# Side-chain substitutions in a minibinder against NAD kinase

The surface that this binder covers on NAD kinase from *Thermococcus kodakarensis* is mostly helical, with a few loop residues, and mixes aromatic, aliphatic and charged side chains. The binder is a 94-residue miniprotein that faces it with helices 1 and 2.

Target sequence: MKFGVVARRDKLEALKLAYRVYDFLKVSGFDVVVDEDTYRYLGEFSEDDVLPLEEFDVDIIVVIGGDGTILRVEHKTKKEIPILGINMGTLGFLTEVEPHETFFALSRVIEGDYHIDERIKLRTFLDGENRVPDALNEVAVLTGIPGKIIHLKYYIDGGLADEVRADGLIISTPTGSTGYAMSAGGPFVDPRLDVVVIAPLAPIALSSRPMVVPSSSRIDVRNVAMTREVILSVDGQFYTYLSPETEITIVRSPRKTKFVRFNREIYPKYTMKIKSRF

Starting binder: MSKLERVLEIKRELAKYMDEEAKRNVKRFVKFIEKIIKAIGDDEEAKNKLKEILRMRVEDMYEYYEEELEKDPDNENLKEILRYLRKAFRILDE

Computed backbone of the complex, before any changes:
């Protein structure tokens, strides 16, 4: 079994835990690689074990950080590698394990006592070309000029679904339903459902309500005015300016994100994370 | 019962549930320590290095649960967790 180790870059505590995980796995007889950013801050890793994230070819990646660190890993890795998330952030919906549970969790992984939780992703084509990362949470088409609304039409499987004047349009997976889409008025969606949420962001008309559609749907977004730049945001991690004429198509990705899980029940874990803050 | 008392009762019940799960995890981990040390076999240098690493990890766990017990001194699950971690120390010191 081969492991990758990645830590959030801005917290020494996470970097130290990453080294402890690395050292434990190496001494236990496993092959371990570490990403270049994690290595930069703690030189105790062997240089022979350092790789860029894009070159990771391992059985499991141990990610030590918050949901943002997991999203960064998913944007950079080229293979569908299962992720074990160790929470070194605030409230995390993607992480599985608290830091004090790390070595319990590693022992269960080593013994094969876990399952894989697969999450759908969204793929975006810009003028027919896929040149942006797949989204685990959401793709957002946003106004390029703060304070100026944009005018969008969106189509579902070739049929006009709505025309909106808004700050933007959010297209979310079930995984992303607790994020930006929820802030825009979308529902919480059980991640086992094969659906996508489409939610206007701050629309002028209240009749522009969120929609839930099959994940197999093709979603096309067009800028009606063609006079204002738009921003494409992917998981709040990647963004690019688009010309007003750019044709945006969003589909279910052929790739999925894979999480290492020990508990099959979603709702008790979600409830405990919310209540632990009070 | 007041709203505050109800909230505190719910928090206590959730803490008890999590403590039972943590206790099961610690028991499992102690058994794992025995297995992984045995699996290294006859390489005494590697075995001693693994024991040292595991000891440091058990020390980190012990500190965490000791602090949790100070917050809730009558918590029998936390006392039992600490007893299992002391057993882990004995295995690692053999």
């Amino acid at each position: 079994m081969k492991f990758g180790v990645v830590a959030r870059r801005d917290k020494l505590e996470a970097l130290k835990l990453a080294y402890r995980v690395y050292d434990f796995l190496k001494v236990s007889g496993f092959d371990v690689v570490v990403d270049e950013d994690t290595y930069r801050y703690l030189g105790e890793f062997s240089e022979d074990d350092v790789l860029p994230l894009e070159e990771f070819d391992v059985d499991i990646i141990v990610v030590i950080g918050g949901d943002g660190t997991i999203l960064r890993v998913e944007h950079k890795t080229k293979k569908e590698i299962p992720i074990l998330g160790i929470n070194m952030g605030t409230l995390g919906f993607l992480t599985e394990v608290e830091p004090h549970e790390t070595f319990f969790a590693l022992s269960r992984v080593i013994e094969g006592d876990y399952h894989i939780d697969e999450r759908i992703k969204l793929r975006t084509f810009l003028d027919g070309e896929n040149r942006v990362p797949d989204a685990l949470n959401e793709v957002a088409v946003l106004t390029g000029i703060p304070g100026k609304i944009i005018h969008l039409k969106y189509y579902i499987d070739g049929g006009l679904a709505d025309e909106v004047r808004a700050d933007g349009l959010i297209i979310s997976t079930p995984t992303g339903s607790t994020g930006y889409a929820m802030s825009a008025g979308g529902p919480f969606v059980d991640p086992r459902l094969d659906v996508v949420v489409i939610a206007p962001l701050a629309p002028i008309a209240l009749s522009s309500r969120p929609m839930v559609v099959p994940s197999s749907s093709r979603i096309d977004v067009r800028n009606v005015a063609m006079t204002r730049e738009v921003i494409l945001s992917v998981d709040g991690q990647f963004y690019t300016y688009l010309s007003p004429e750019t044709e945006i198509t969003i589909v279910r990705s052929p790739r999925k994100t894979k999480f290492v899980r020990f508990n099959r029940e979603i709702y008790p874990k979600y409830t405990m994370k919310i209540k632990s803050r009070f | 019962m007041s709203k505050l008392e109800r909230v505190l009762e719910i928090k206590r019940e959730l803490a008890k549930y999590m403590d039972e799960e943590a206790k099961r995890n610690v028991k499992r981990f102690v058994k794992f320590i025995e297995k992984i040390i045995k699996a290294i076999g006859d390489d005494e240098e590697a075995k001693n290095k693994l024991k040292e690493i595991l000891r440091m990890r058990v020390e980190d766990m012990y500190e965490y649960y000791e602090e949790e017990l100070e917050k809730d001194p009558d918590n029998e699950n936390l006392k039992e967790i600490l007893r299992y971690l002391r057993k882990a120390f004995r295995i690692l010191d053999e």

All structures and binding outcomes here are computed predictions, and none has been measured. Each variant is made from, and compared with, the best design so far, called the template.

## Isoleucine 36 to valine

What happens when isoleucine 36, in binder helix 1, is shortened to valine?

The variant ranks lower, and the template stays. Ile36 rests against the target's Ser28, whereas the valine variant cannot be placed with confidence. Valine is one carbon smaller and may fill that space less well.

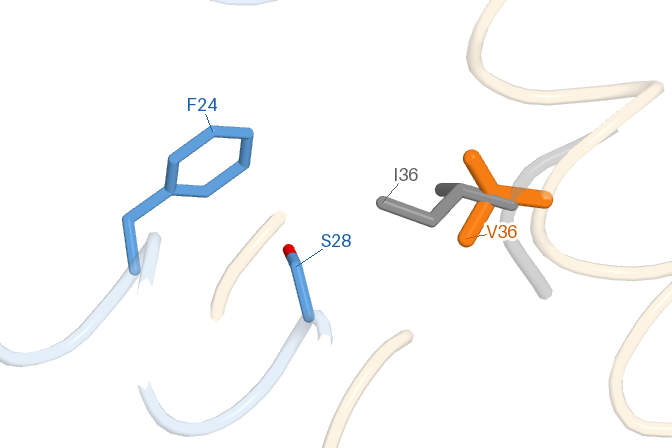
Isoleucine 36 to valine near target Phe24 and Ser28, with the old side chain gray, the new one orange and target residues blue. Each close-up shows one of several predicted models, with close polar atoms joined by dashes; some don't hold up in repeat predictions, and the text doesn't count them.

## Isoleucine 40 to valine and aspartate 60 to glutamate

How does isoleucine 40 to valine in helix 1 fare alongside aspartate 60 to glutamate in helix 2?

The pair ranks higher and becomes the template. Position 40 gives up a marginal contact with target Val27, and binder Ile53 loses target Asp23. However, Glu60 forms a salt bridge with target Arg20, which Asp60 only grazed. Glutamate's longer reach is a plausible reason, though neither substitution is tested alone.

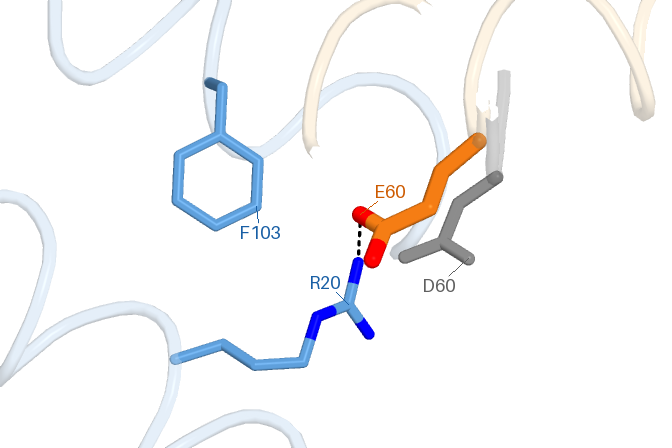
Aspartate 60 to glutamate, with target Arg20 and Phe103.

## Valine 26 to leucine and leucine 54 to methionine

What follows from changing valine 26 to leucine and leucine 54 to methionine?

This variant ranks far lower and is dropped. In the template, Val26 in helix 1 meets target Phe104, and Leu54 in helix 2 meets target Phe24. The variant has no reliable pose. Both replacements are hydrophobic, so shape may matter against one or both rings.

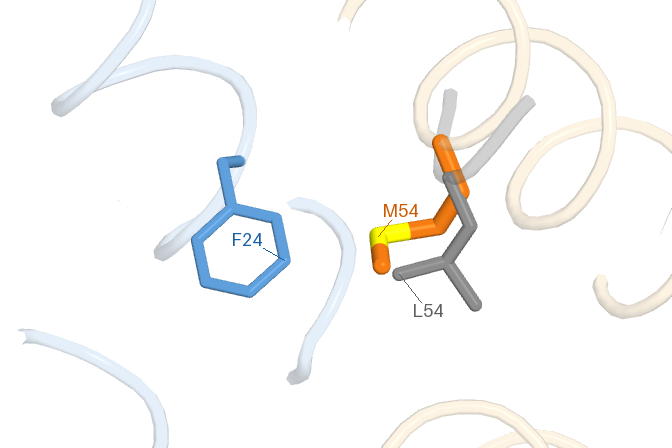
Leucine 54 to methionine beside target Phe24.

## Asparagine 25 to threonine

Where does asparagine 25 to threonine, in helix 1, leave the design?

It ranks far lower, so Asn25 stays. Asparagine lies against target Phe104 and hydrogen-bonds to target Arg108. Threonine, shorter and branched near the backbone, may be unable to do the same, although the variant's placement is too uncertain to tell.

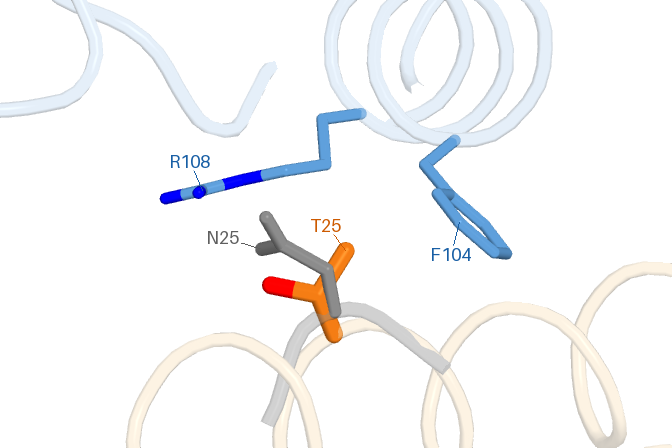
Asparagine 25 to threonine, with target Phe104 and Arg108.

## Phenylalanine 32 to glutamine

What is the effect of phenylalanine 32 to glutamine in helix 1?

The variant ranks far below the template and is discarded. Phe32 nestles among target Phe24, Ser107, Ile110 and Glu111, bridging two stretches of the target chain. With glutamine, no dependable arrangement emerges. A flexible polar amide probably cannot replace the ring's broad nonpolar surface.

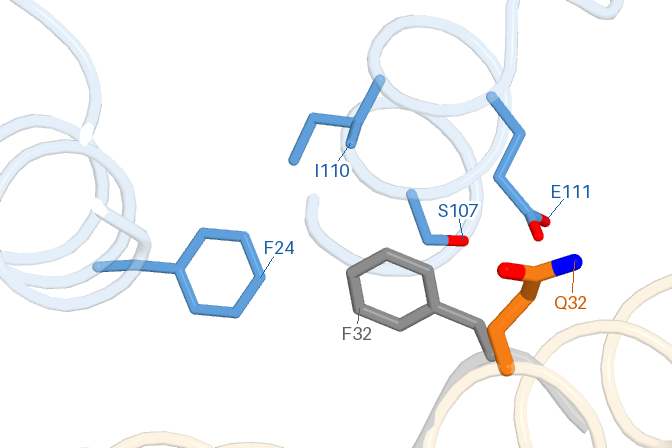
Phenylalanine 32 to glutamine, overlaid on the template's pose, with target Phe24, Ser107, Ile110 and Glu111.

## Lysine 11 to leucine

How does the design respond to lysine 11 to leucine in helix 1?

It ranks much lower, and lysine is retained. Lys11 has no consistent contact with the target, yet the leucine variant cannot be positioned reliably. The contacts do not explain this result.

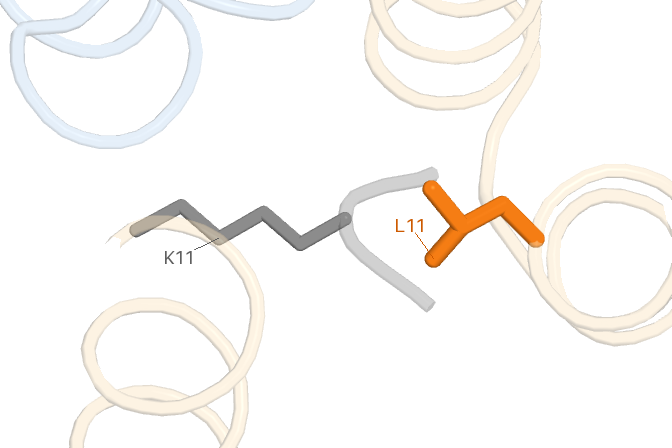
Lysine 11 to leucine, overlaid on the template's pose, with no target residue near enough to draw.

## Arginine 28 to aspartate and phenylalanine 32 to asparagine

What comes of combining arginine 28 to aspartate with phenylalanine 32 to asparagine in helix 1?

The combination ranks far lower and is set aside. Its pose is uncertain. In the template, Arg28 lies against the similarly charged target Arg108 and forms a salt bridge with target Asp113. Aspartate might suit the former but repel the latter. Since a polar amide at position 32 is costly by itself, the effect of Asp28 remains unknown.

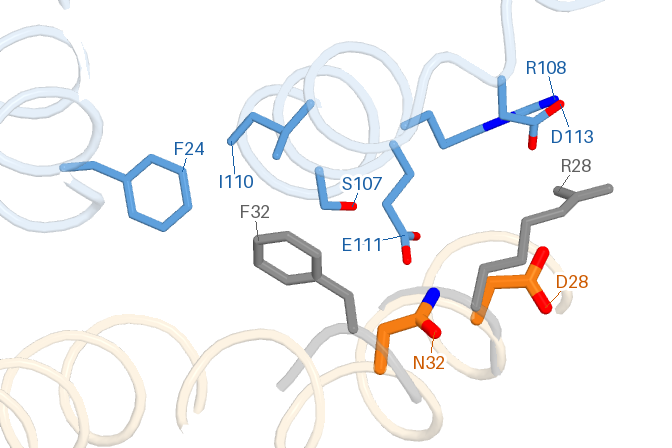
Arginine 28 to aspartate and phenylalanine 32 to asparagine, overlaid on the template's pose, with target residues including Phe24, Arg108, Ile110 and Asp113.

## Tyrosine 64 to leucine

How does tyrosine 64 to leucine, in helix 2, compare with the template?

Leucine ranks lower and is not kept. Both side chains contact target His100, but in the variant binder Leu14 loses its contact with target Pro268. A flat aromatic ring may suit histidine better, or the cost may come from that change elsewhere.

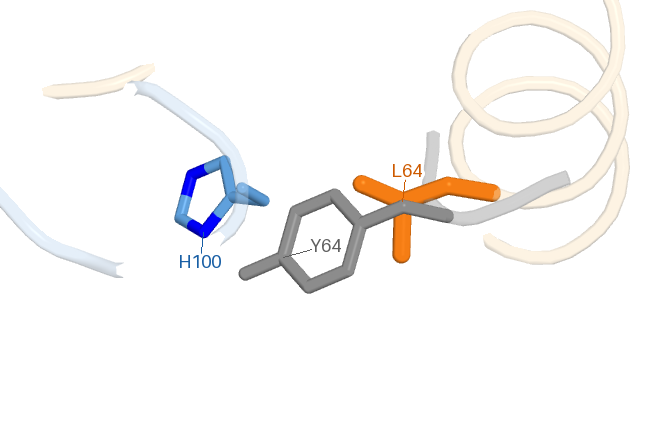
Tyrosine 64 to leucine beside target His100.

## Isoleucine 53 to tryptophan

What does isoleucine 53 to tryptophan do in helix 2?

The design ranks lower, leaving the template unchanged. Ile53 sits against target Phe24 and Val27, while the tryptophan variant has no well-defined placement. Its bulky double ring may be too large for this spot.

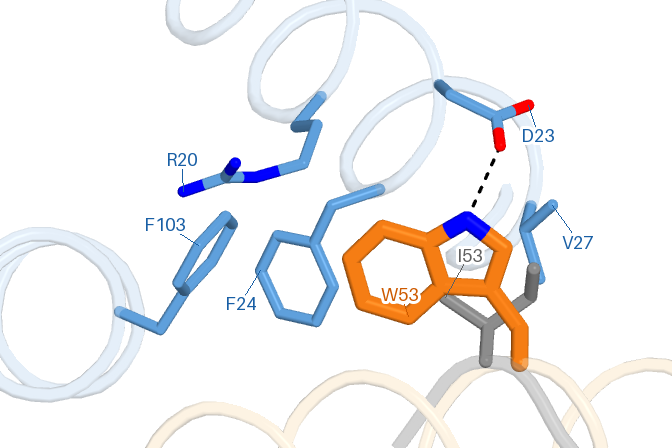
Isoleucine 53 to tryptophan, with target Arg20, Asp23, Phe24, Val27 and Phe103.

## Methionine 18 to phenylalanine

What does methionine 18 to phenylalanine do in helix 1?

The design ranks higher, and Phe18 enters the template. Met18 contacts only Met272 on the target, whereas phenylalanine also reaches Pro268 and Lys269. The rigid ring probably covers more of the nonpolar surface offered by proline, methionine and the carbon chain of lysine.

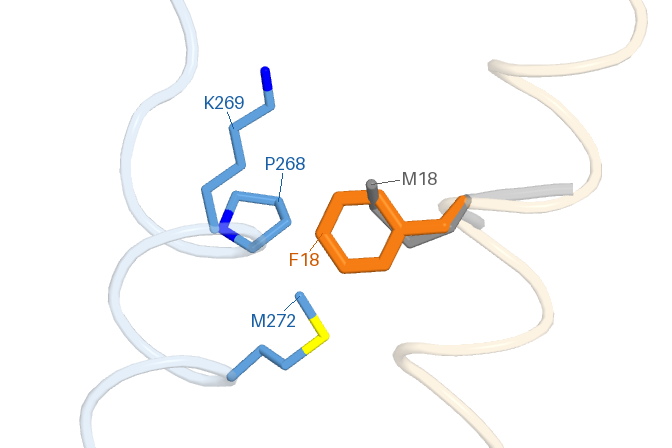
Methionine 18 to phenylalanine, with target Pro268, Lys269 and Met272.

## Phenylalanine 18 to tyrosine and tyrosine 64 to lysine

Where does a variant with phenylalanine 18 to tyrosine and tyrosine 64 to lysine rank?

It ranks lower, and neither substitution is adopted. Tyr18 does not hold the contacts with target Pro268, Lys269 and Met272, while Lys64 still meets target His100. Elsewhere, binder Tyr17 replaces binder Glu21 in hydrogen-bonding to target Asn263, binder Leu50 gains target Phe24, and binder Tyr65 loses target Phe104. The added hydroxyl at position 18 may fit poorly, but losing the ring at 64 could also contribute.

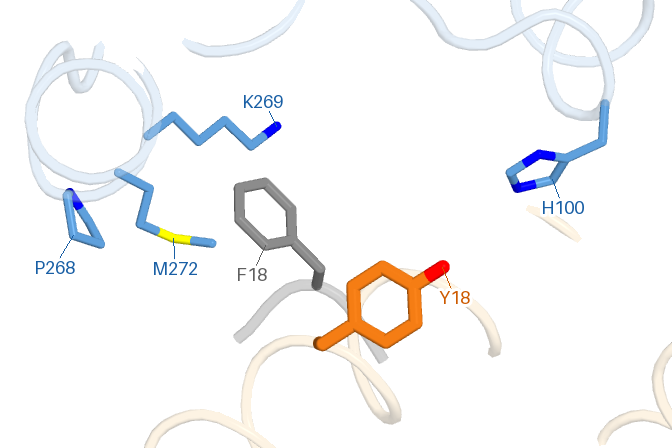
Phenylalanine 18 to tyrosine, with target His100, Pro268, Lys269 and Met272.

## Tyrosine 17 to methionine

What results from tyrosine 17 to methionine in helix 1?

Methionine ranks lower, so tyrosine remains. Both lie against target Pro268, but only Tyr17 hydrogen-bonds to target Glu265. Methionine's side chain has no donor for that bond, which likely accounts for the difference.

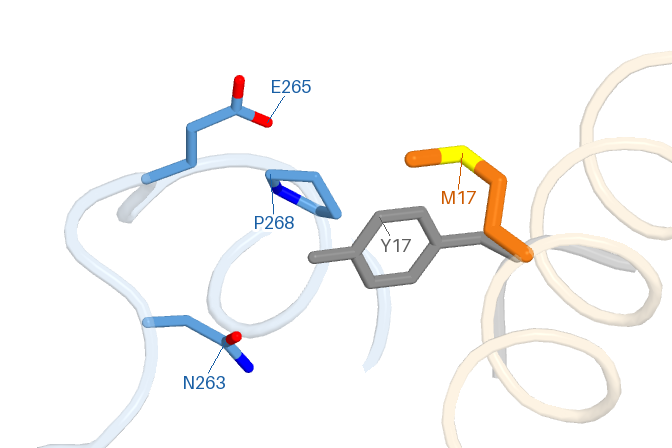
Tyrosine 17 to methionine, with target Asn263, Glu265 and Pro268.

## Asparagine 25 to valine and phenylalanine 32 to tryptophan

How do asparagine 25 to valine and phenylalanine 32 to tryptophan fare together?

They rank far lower and are not carried forward. Asn25 normally meets target Phe104, and Phe32 fills the site around target Phe24 and Ile110, but this variant yields no trustworthy pose. Valine is branched like the threonine tried earlier, and tryptophan may be oversized. Either could be responsible.

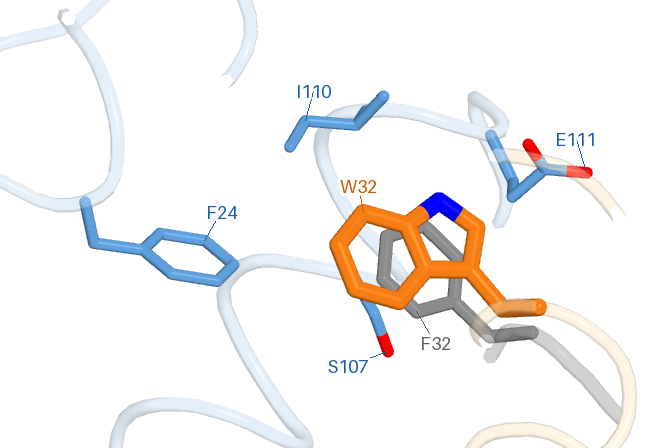
Phenylalanine 32 to tryptophan, with target Phe24, Ser107, Ile110 and Glu111.

## Methionine 56 to glutamate

What happens on changing methionine 56 to glutamate in helix 2?

The variant ranks much lower, and the template keeps Met56. Neither side chain makes a persistent target contact in this comparison, so the contacts offer no explanation.

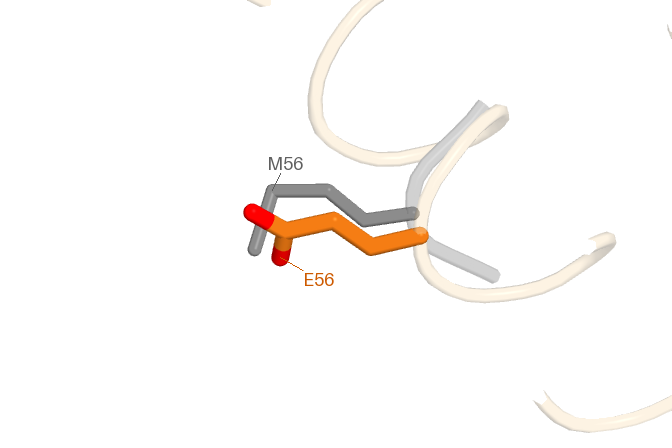
Methionine 56 to glutamate, with no target residue close enough to show.

## Valine 7 to asparagine

How does valine 7 to asparagine, in helix 1, affect the ranking?

It stays about level, and the template is retained. Val7 has no regular partner on the target, and Asn7 only brushes target Lys275. So light a contact apparently adds little.

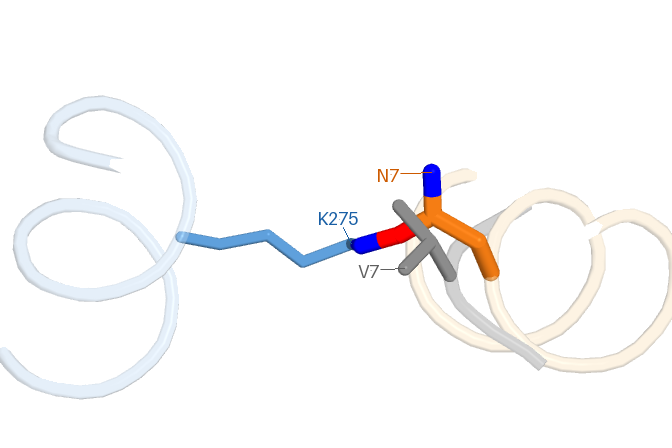
Valine 7 to asparagine near target Lys275.

## Arginine 57 to glycine

What is the effect of arginine 57 to glycine in helix 2?

This variant ranks far higher and becomes the template. Arg57 presses against target Phe103 and Arg20, bringing two positive charges together, while Gly57 only skims target His100 and Phe103. Elsewhere, binder Lys49 gains a salt bridge with target Asp23, and binder Leu50 gains contact with target Phe24. Target Phe104 picks up binder Arg28 but loses binder Val26, Met61 and Tyr65.

Removing the repulsion and bulk may let the helices settle differently, outweighing glycine's usual cost to a helix. With no other replacement tried here, charge and size cannot be separated.

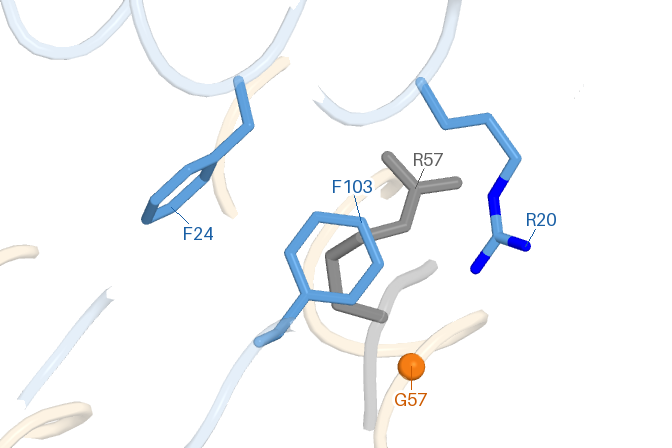
Arginine 57 to glycine, with target Arg20, Phe24 and Phe103.

## Leucine 14 to methionine and phenylalanine 29 to leucine

What follows from leucine 14 to methionine and phenylalanine 29 to leucine, both in helix 1?

The pair ranks lower and is dropped. Met14 keeps leucine's contact with target Met272 but loses target Pro268. Leu29 only grazes target Phe103, Phe104 and Ser107, against which Phe29 sits closely, and binder Arg28 loses target Phe104. Thinner packing at either site could explain the decline.

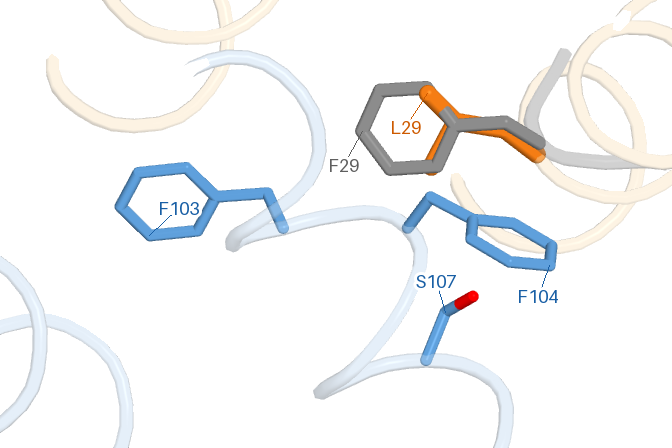
Phenylalanine 29 to leucine, with target Phe103, Phe104 and Ser107.

## The resulting design and what the target wants

The best design carries isoleucine 40 to valine, aspartate 60 to glutamate, methionine 18 to phenylalanine and arginine 57 to glycine. It ranks far higher than the starting binder, and its interface is predicted with confidence.

Its sequence: MSKLERVLEIKRELAKYFDEEAKRNVKRFVKFIEKIIKAVGDDEEAKNKLKEILRMGVEEMYEYYEEELEKDPDNENLKEILRYLRKAFRILDE

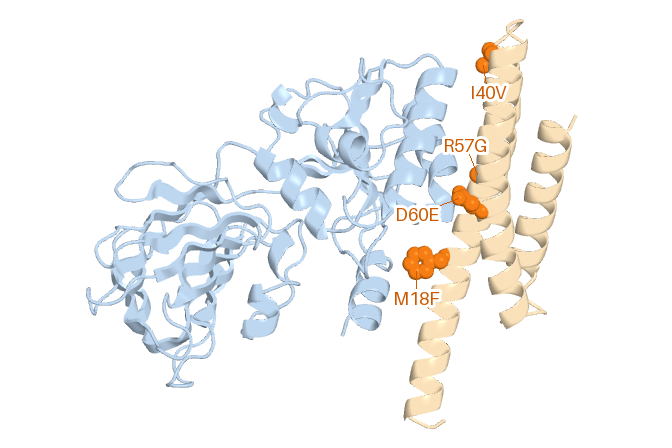
The whole final complex, with the target pale blue, the binder pale orange and side chains that differ from the start as orange spheres.

The predictions favor a closely fitted hydrophobic center. Binder Phe29 and Phe32 cover the region around target Phe24, Phe103, Phe104 and Ile110, while the aliphatic Leu50, Ile53 and Leu54 of the binder gather on target Phe24. Asparagine is preferred at binder position 25, beside target Phe104, and tyrosine at 64, beside target His100. A second patch, around target Pro268 and Met272, takes binder Leu14, a nonpolar ring at 18 and a tyrosine at 17 that can hydrogen-bond to target Glu265.

Around this packing, the favored design pairs opposite charges: binder Arg28, Lys35, Lys49 and Glu60 with target Asp113, Glu111, Asp23 and Arg20, respectively. At position 57, next to target Arg20, glycine is much preferred to a bulky, positive arginine.

The predictions argue against polar amides at binder position 32, threonine at 25, valine at 36 and tryptophan at 53. They also disfavor leucine at 11 and glutamate at 56, so a position without an evident target contact is not necessarily free to change.